Substitutions in an antibody Fv directed at Cas2

Target, the CRISPR-associated endoribonuclease Cas2 from Chloroflexota: MPYVVVAYDIPDDGRRLRVARALWGMIDRVQKSVFEGELEDPHLERLEERIRRLVRAGEDQVRIYLLCAACRRRIRSIGRSIPMEDPEVWIV

Starting Fv: VH: QVQLVQSGAEVKKPGASVKVSCKAFGYTFTSRLIHWVRQAPGQGLEWVGWIDLHNGNTNYAQKFQGRVTMTRDTSISTAYMELSRLRSDDTAVYYCARQGVATHSLDIWGQGTMVTVSS VL: DIQMTQSPSSVSASVGDRVTIACRASESGNIEVNWYQQRPGKAPQLLIYADDELESGVPSRFSGSGSGTDFTLTINSLQPEDFATYYCQQDYNQRLTFGGGTKLEIK

Structure prediction before any mutation:
Amino acid sequence: MPYVVVAYDIPDDGRRLRVARALWGMIDRVQKSVFEGELEDPHLERLEERIRRLVRAGEDQVRIYLLCAACRRRIRSIGRSIPMEDPEVWIV
Amino acid sequence: QVQLVQSGAEVKKPGASVKVSCKAFGYTFTSRLIHWVRQAPGQGLEWVGWIDLHNGNTNYAQKFQGRVTMTRDTSISTAYMELSRLRSDDTAVYYCARQGVATHSLDIWGQGTMVTVSS
Amino acid sequence: DIQMTQSPSSVSASVGDRVTIACRASESGNIEVNWYQQRPGKAPQLLIYADDELESGVPSRFSGSGSGTDFTLTINSLQPEDFATYYCQQDYNQRLTFGGGTKLEIK
Repeated sequence: MPYVVVAYDIPDDGRRLRVARALWGMIDRVQKSVFEGELEDPHLERLEERIRRLVRAGEDQVRIYLLCAACRRRIRSIGRSIPMEDPEVWIV
Repeated sequence: QVQLVQSGAEVKKPGASVKVSCKAFGYTFTSRLIHWVRQAPGQGLEWVGWIDLHNGNTNYAQKFQGRVTMTRDTSISTAYMELSRLRSDDTAVYYCARQGVATHSLDIWGQGTMVTVSS
Repeated sequence: DIQMTQSPSSVSASVGDRVTIACRASESGNIEVNWYQQRPGKAPQLLIYADDELESGVPSRFSGSGSGTDFTLTINSLQPEDFATYYCQQDYNQRLTFGGGTKLEIK
């Protein structure tokens, strides 16, 4: 099962909110605009389809990184851990 | 075939608790959130809460906060909803439902569990 | 939480008619609305997600539209099997809210 990191830079509040909603419940939010977690290939395919329909190619950027097991084990974290559980604060 | 199968009907007295189970088939159990939704006889749908089956995090509707507990047992692909201090207005069909991919829709529903609370 | 006001509460229509069911959110925002069909004695079934996307296997006579606070479900060319209750549902900040339902009766 792939480990996926999704990072986005979306200026428009509405589009950014919808992308965050699509990722939420699929993988974990680890930063304001970064999600990561295990995701089955069929679910990743549907997630990519959804994101492509939500973004505006000339303005928005979304990057999806697929990590192998060895690389996943080598992830390092520095500083304050994941901001959290109240998506009303994060989505706005 | 993807499906959610719920435990059978329950009859309870006021003040008791009930625990409803929801067993998942045909998909990776922890890959999707499970929501609980209830429907009193002749009434509409009312959201109770969700559980993230990967990490066990929950979110409950304010109305049920303090009375509902949602849990799971990943070894048997089963989610649970326990409602305590039952009253007659808790009489309803309780559904479990799976969250869709990249949406907050409910794409697969269990058959429902009737919980009757009567004195 | 955002409240959903669904109208009408019931409607009677004939086979072949076009029926429109409305949902209004209590607050403006970038919300998404999903639609469900519930036949008597059965669990609800997803029809439309993300405002206007048809769930797999749902007939093309169903369509969804809307933005902001106003959302609609349209059934074109009503069929006998469409006799059911219809619910809208919003997803805002990981919390779900359902509309009160619309009972569609075939006359």

The site comprised a loop carrying W24, G25 and M26, flanked by arginine-rich helical surfaces. Target residues are written bare, while H: and L: mark the binder's heavy and light chains, each numbered sequentially. H:L33, H:W50, H:H104 and L:Q94 gathered around W24. In CDR-H3, H:V101 lay against M26, H43 and R46, and H:A102 against A22, L47 and R50. L:E32 and L:E53 formed salt bridges with R50 and R53, respectively.

All structures and effects described here are model predictions, unverified by experiment. Each variant was built on and compared with the reference, the best design up to that point.

Once H:L33Q/H:V101Q/H:A102W/L:D91E was in the sequence, predicted affinity was far lower. The binder could not be placed reliably, so the new contacts were unknown. Two nonpolar contact residues had become polar, and the alanine facing L47 had become a bulky tryptophan. Either kind of change could have spoiled the fit.

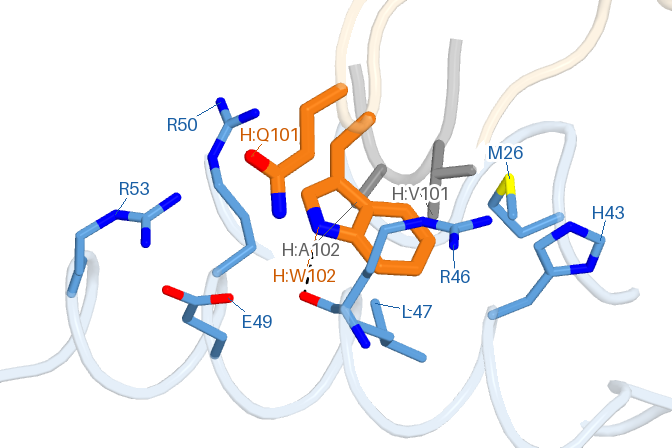
H:A102W and H:V101Q near target M26, H43, R46, L47 and R50, with old side chains gray, new ones orange and target residues blue. Throughout, dashed lines are the polar contacts of just the one model drawn; some don't hold up in repeat predictions, and the text doesn't count them.

The H:H104A variant was compared with the reference, and its predicted binding was judged better. The CDR-H3 histidine had rested against R21 and W24 and hydrogen-bonded to the R21 backbone, whereas alanine only grazed W24. However, H:Q99 now met W24, L:D91 met R21, and H:N55 hydrogen-bonded to D28, although L:N93 left E88. Removing the ring may have let its neighbours settle closer. This became the reference.

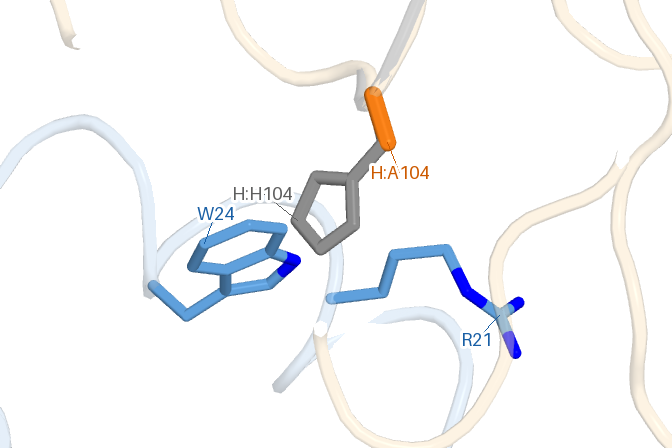
H:H104A beside target R21 and W24.

The H:R32P/H:V101L/L:D91V/L:Q94E variant was expected to bind more weakly than the reference. Proline in CDR-H1 gave up the arginine's hydrogen bond and packing with H43, while H:L101 kept the valine's partners. In CDR-L3, L:V91 traded a salt bridge to R21 for contact with W24, and L:E94 added a hydrogen bond to W24. The lost polar contacts possibly outweighed the gains.

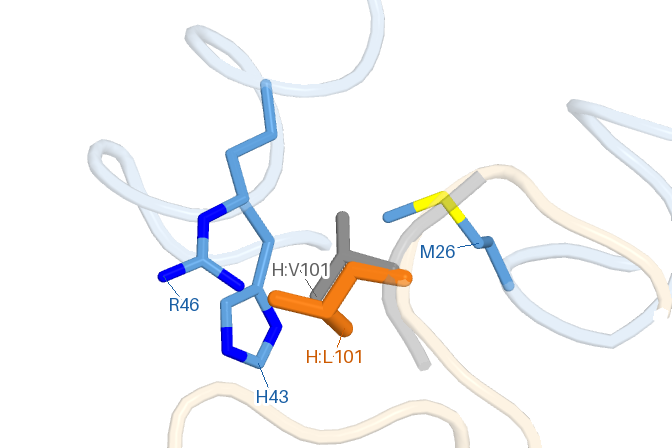
H:V101L with target M26, H43 and R46.

Bearing H:T28E/H:H54R/L:D51G/L:Y92Q, the binder was predicted to bind with about unchanged strength. H:R54 in CDR-H2 gained a salt bridge to D28 and a hydrogen bond to the M26 backbone, but the bonds from H:T28 to E40 and H:N55 to D28 disappeared. The light-chain positions made little or no contact. Gains and losses may have cancelled, and the reference stayed.

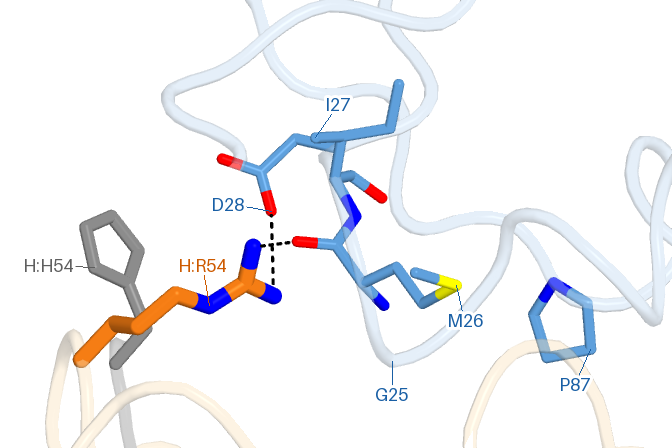
H:H54R near target G25, M26, I27 and D28.

With L:N93R in the sequence, computed affinity fell sharply. This CDR-L3 asparagine had no persistent target contact in the reference, and the variant gave no dependable complex, so contacts did not explain the drop.

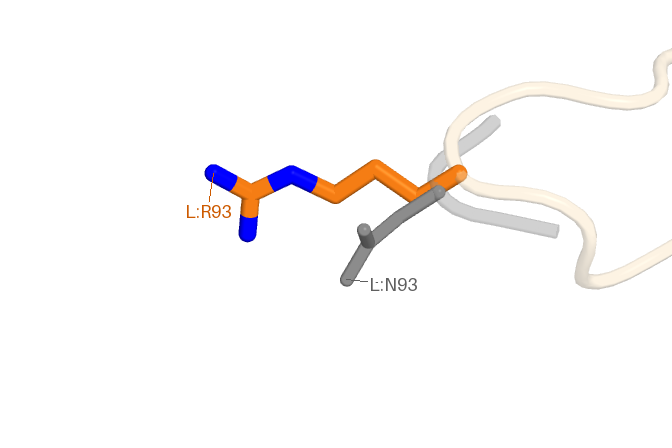
L:N93R, with the variant laid onto the earlier design's pose and no target residue close enough to draw.

The H:R32P/H:I34F/H:G100A/L:D91S variant was assessed, and its modelled binding was judged far worse. Its placement was uncertain. The side chains that had engaged H43 and R21 were gone. H:I34 and H:G100 had lacked stable target contacts, but added bulk there, like the proline, could have distorted the heavy-chain loops.

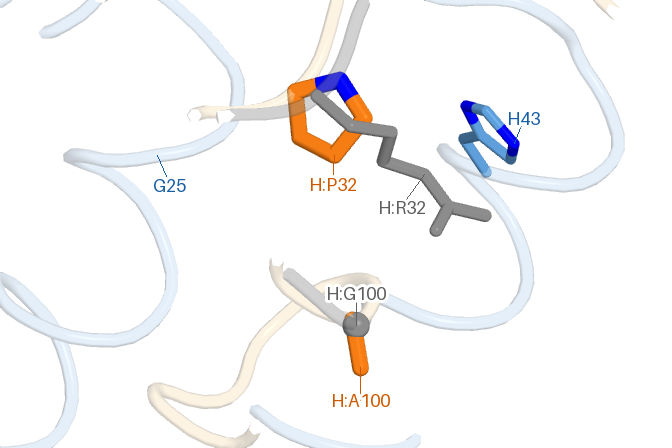
H:R32P and H:G100A with target G25 and H43.

Of H:D52Y/L:N30Q/L:Y49F/L:E53T, the model predicted much weaker binding than the reference. No trustworthy pose emerged. L:N30 had fitted against G14 and L17, with a backbone hydrogen bond to R21, and L:E53 had paired with R53. Disturbing these perhaps cost more than was gained by removing the charge of H:D52 near D28. The framework residue L:Y49 had only brushed R46.

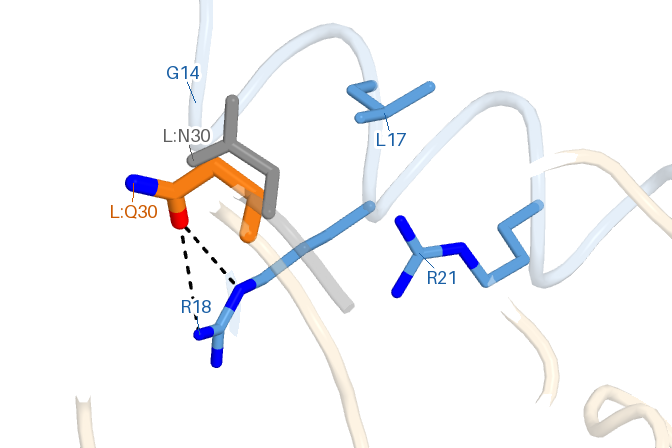
L:N30Q beside target G14, L17, R18 and R21.

Carrying H:V101L alone, the binder was expected to bind far less strongly, and it lost its well-defined position. Valine had nestled among M26, H43 and R46. Leucine is also nonpolar but longer and branched farther from the backbone, suggesting that shape mattered here, even though it had kept those contacts in the earlier combination.

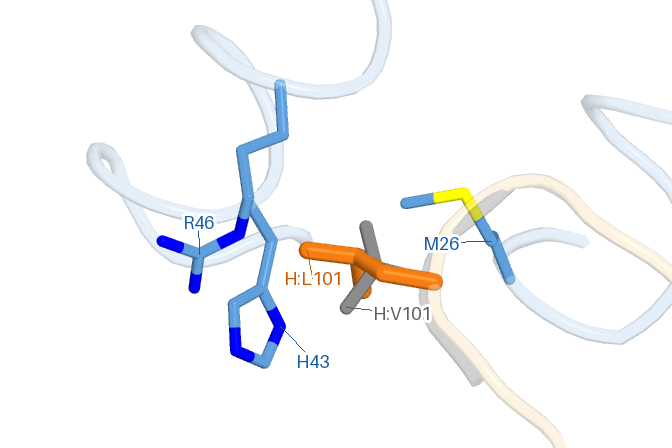
H:V101L among target M26, H43 and R46.

Once H:R32G/H:A104K/L:Y92D was introduced, predicted affinity was much lower, with no reliable binding geometry. Glycine removed the side chain that had bonded to H43. Lysine put length and positive charge at H:104, where histidine had earlier touched the positively charged R21. Both were plausible liabilities, while L:Y92 had no regular contact to lose.

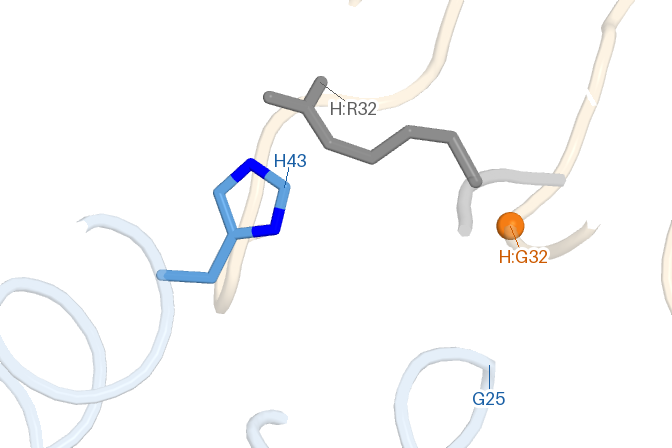
H:R32G with target G25 and H43.

The H:T28H/L:I31Q/L:D91W variant was weighed against the reference, and its computed binding was far worse. The complex was too uncertain to read. Previously, H:T28 had hydrogen-bonded to E40, L:I31 had made a backbone hydrogen bond to R18, and L:D91 had paired with R21. Tryptophan removed that charge pair and may have crowded the site, but its effect was not isolated.

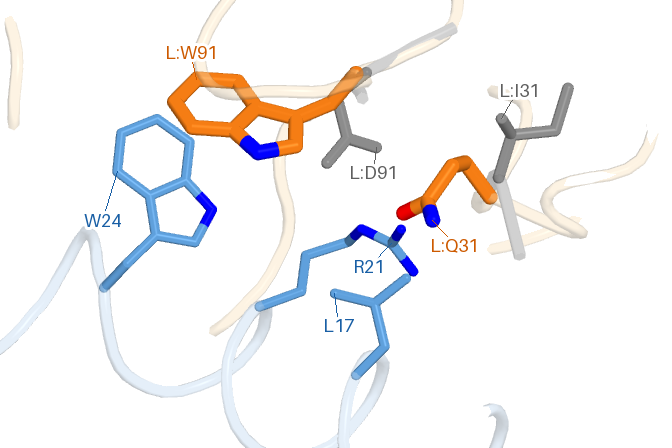
L:D91W and L:I31Q laid onto the earlier design's pose, with target L17, R21 and W24.

The L:Q94E variant was expected to bind on par with the reference. Glutamate lay against W24 as the similarly sized glutamine had, so the charge seemed to matter little. H:A104 gained contact with W24, and H:N55 lost its bond to D28. The reference was retained.

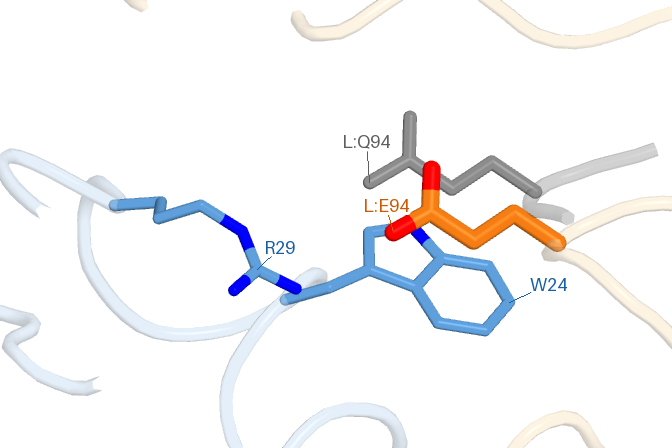
L:Q94E near target W24 and R29.

Bearing H:L33I/L:D91V/L:Q94E, the binder was predicted to bind more strongly. H:I33 in CDR-H1 kept contact with G25 but not W24, and L:V91 leaned on R21 without the aspartate's salt bridge. H:Q99 gained a hydrogen bond to the W24 backbone, and H:A104 settled against W24. Contacts from H:R32 to H43 (packing), H:A102 to A22 and L:E32 to R50 were lost. A closer fit around W24 may have compensated. Since L:Q94E alone had been neutral, the gain probably needed at least one of the other substitutions. All three were carried forward.

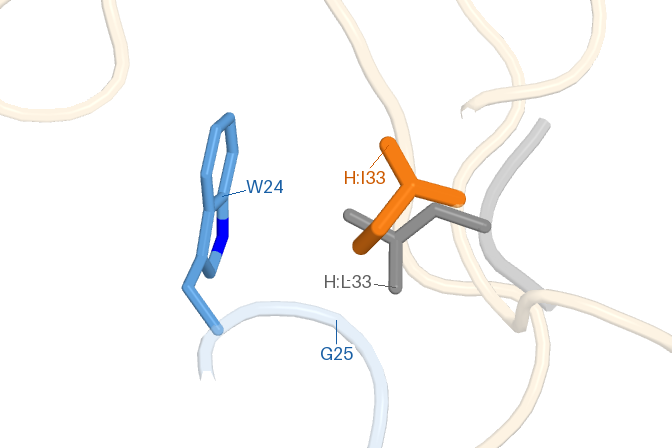
H:L33I beside target W24 and G25.

With H:I34A/H:D107A/L:E55Q/L:N93R in place, modelled affinity was higher. Only L:R93 among these engaged the target, lying against the acidic E88. Elsewhere CDR-H1 gained contacts, from H:Y27 to E40, H:S31 to G25 and H:R32 to I27, while H:Q99 lost its bond to the W24 backbone. The smaller H:A34 may have let that loop shift. L:N93R alone had fared very badly, so its effect apparently depended on the surrounding sequence. This variant became the reference.

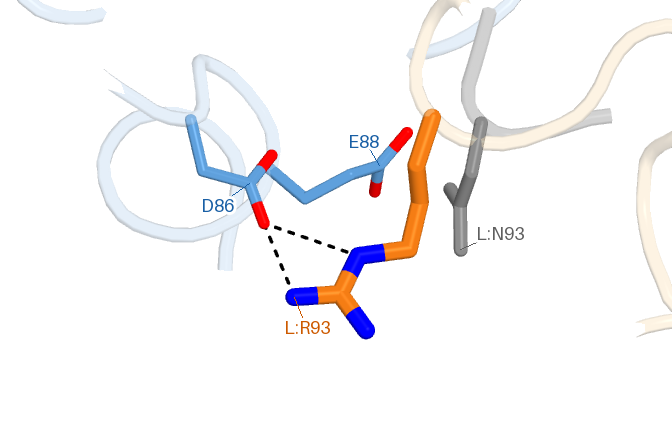
L:N93R with target D86 and E88.

The H:V101L substitution was evaluated on this reference, and predicted binding was judged far worse. Valine had still touched M26, H43 and R46, and leucine again left the pose unresolved. The repeat in a different background supported a tight shape requirement.

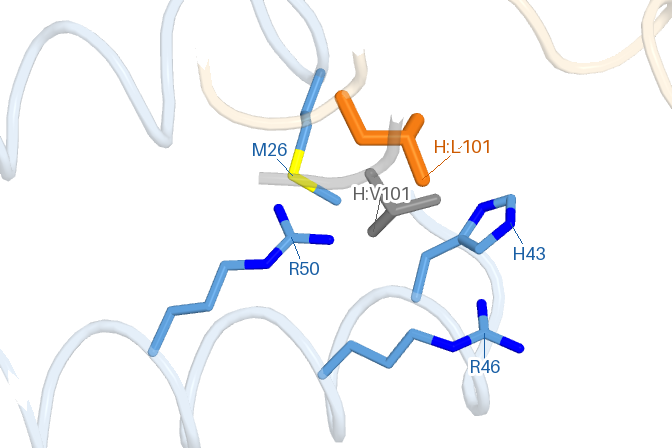
H:V101L near target M26, H43, R46 and R50.

The H:N57S variant was expected to show much weaker binding than the reference. Neither asparagine nor serine at this CDR-H2 position made lasting contact with the target, so the interface offered no explanation.

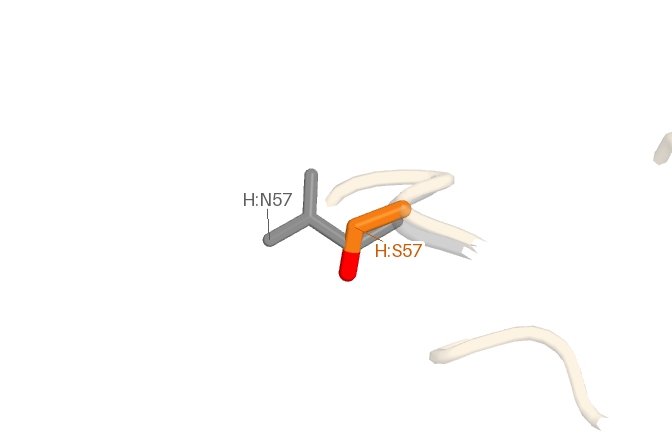
H:N57S, with the old binder laid onto the new pose and no target residue close enough to draw.

Carrying H:A102L/L:R93H/L:E94W, the binder was computed to bind far less strongly. H:L102 kept L47 and reached A22, M26 and R46, but left R50. L:H93 exchanged E88 for I91, and L:W94 added I91 to W24 and P87. Meanwhile H:A104 and L:E32 both lost R21. The larger side chains may have made their new contacts at the expense of the fit around R21.

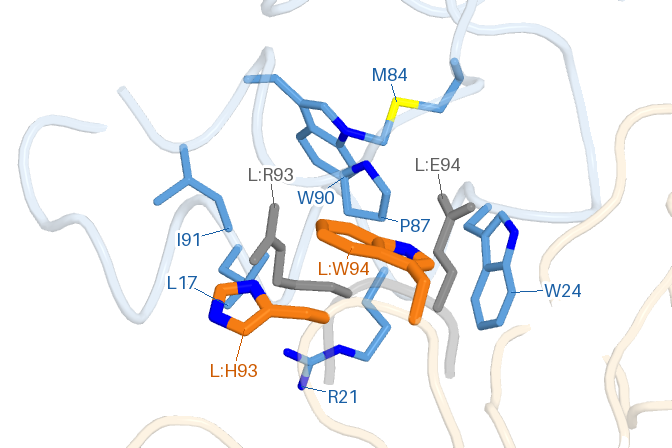
L:E94W and L:R93H with target R21, W24, P87, W90 and I91.

The best design overall carried H:L33I/H:I34A/H:H104A/H:D107A/L:E55Q/L:D91V/L:N93R/L:Q94E. Its interface was modelled with confidence, and its predicted binding was far better than that of the starting Fv.

Final Fv: VH: QVQLVQSGAEVKKPGASVKVSCKAFGYTFTSRIAHWVRQAPGQGLEWVGWIDLHNGNTNYAQKFQGRVTMTRDTSISTAYMELSRLRSDDTAVYYCARQGVATASLAIWGQGTMVTVSS VL: DIQMTQSPSSVSASVGDRVTIACRASESGNIEVNWYQQRPGKAPQLLIYADDELQSGVPSRFSGSGSGTDFTLTINSLQPEDFATYYCQQVYRERLTFGGGTKLEIK

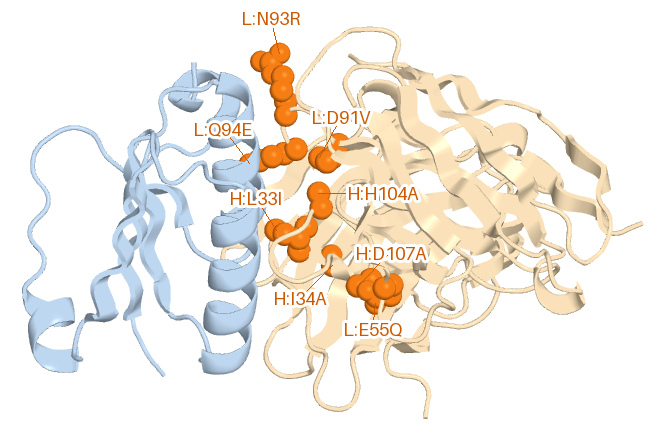
The whole final complex, with the target pale blue, the binder pale orange and side chains that differ from the start as orange spheres.

The predictions favored compact nonpolar side chains in CDR-H3: valine at H:101 against M26, H43 and R46, alanine at H:102 against L47 and R50, and alanine at H:104 against R21 and W24. Single substitutions supported the choices at H:101 and H:104, whereas H:102 was only changed in combinations. W24 was enclosed by H:I33, H:W50, H:Q99 and L:94, where glutamine and glutamate did about equally well. R21 was met by L:N30, L:E32 and L:V91, with no need for a salt bridge from L:91.

Around this centre, the favored design matched charges, pairing H:R32 with D28, L:D51 with R18 and L:E53 with R53, although none of these pairs was tested alone. Its aromatic H:Y27 and H:F29 covered the surface around H43.

The predictions argued most directly against leucine at H:101, histidine at H:104 and, for unclear reasons, serine at H:57. More tentatively, they disfavored enlarging H:102, placing lysine at H:104 or replacing H:R32 with proline or glycine. Arginine at L:93 was favored only alongside other substitutions, and extra contacts from bigger side chains were no guarantee of better predicted binding.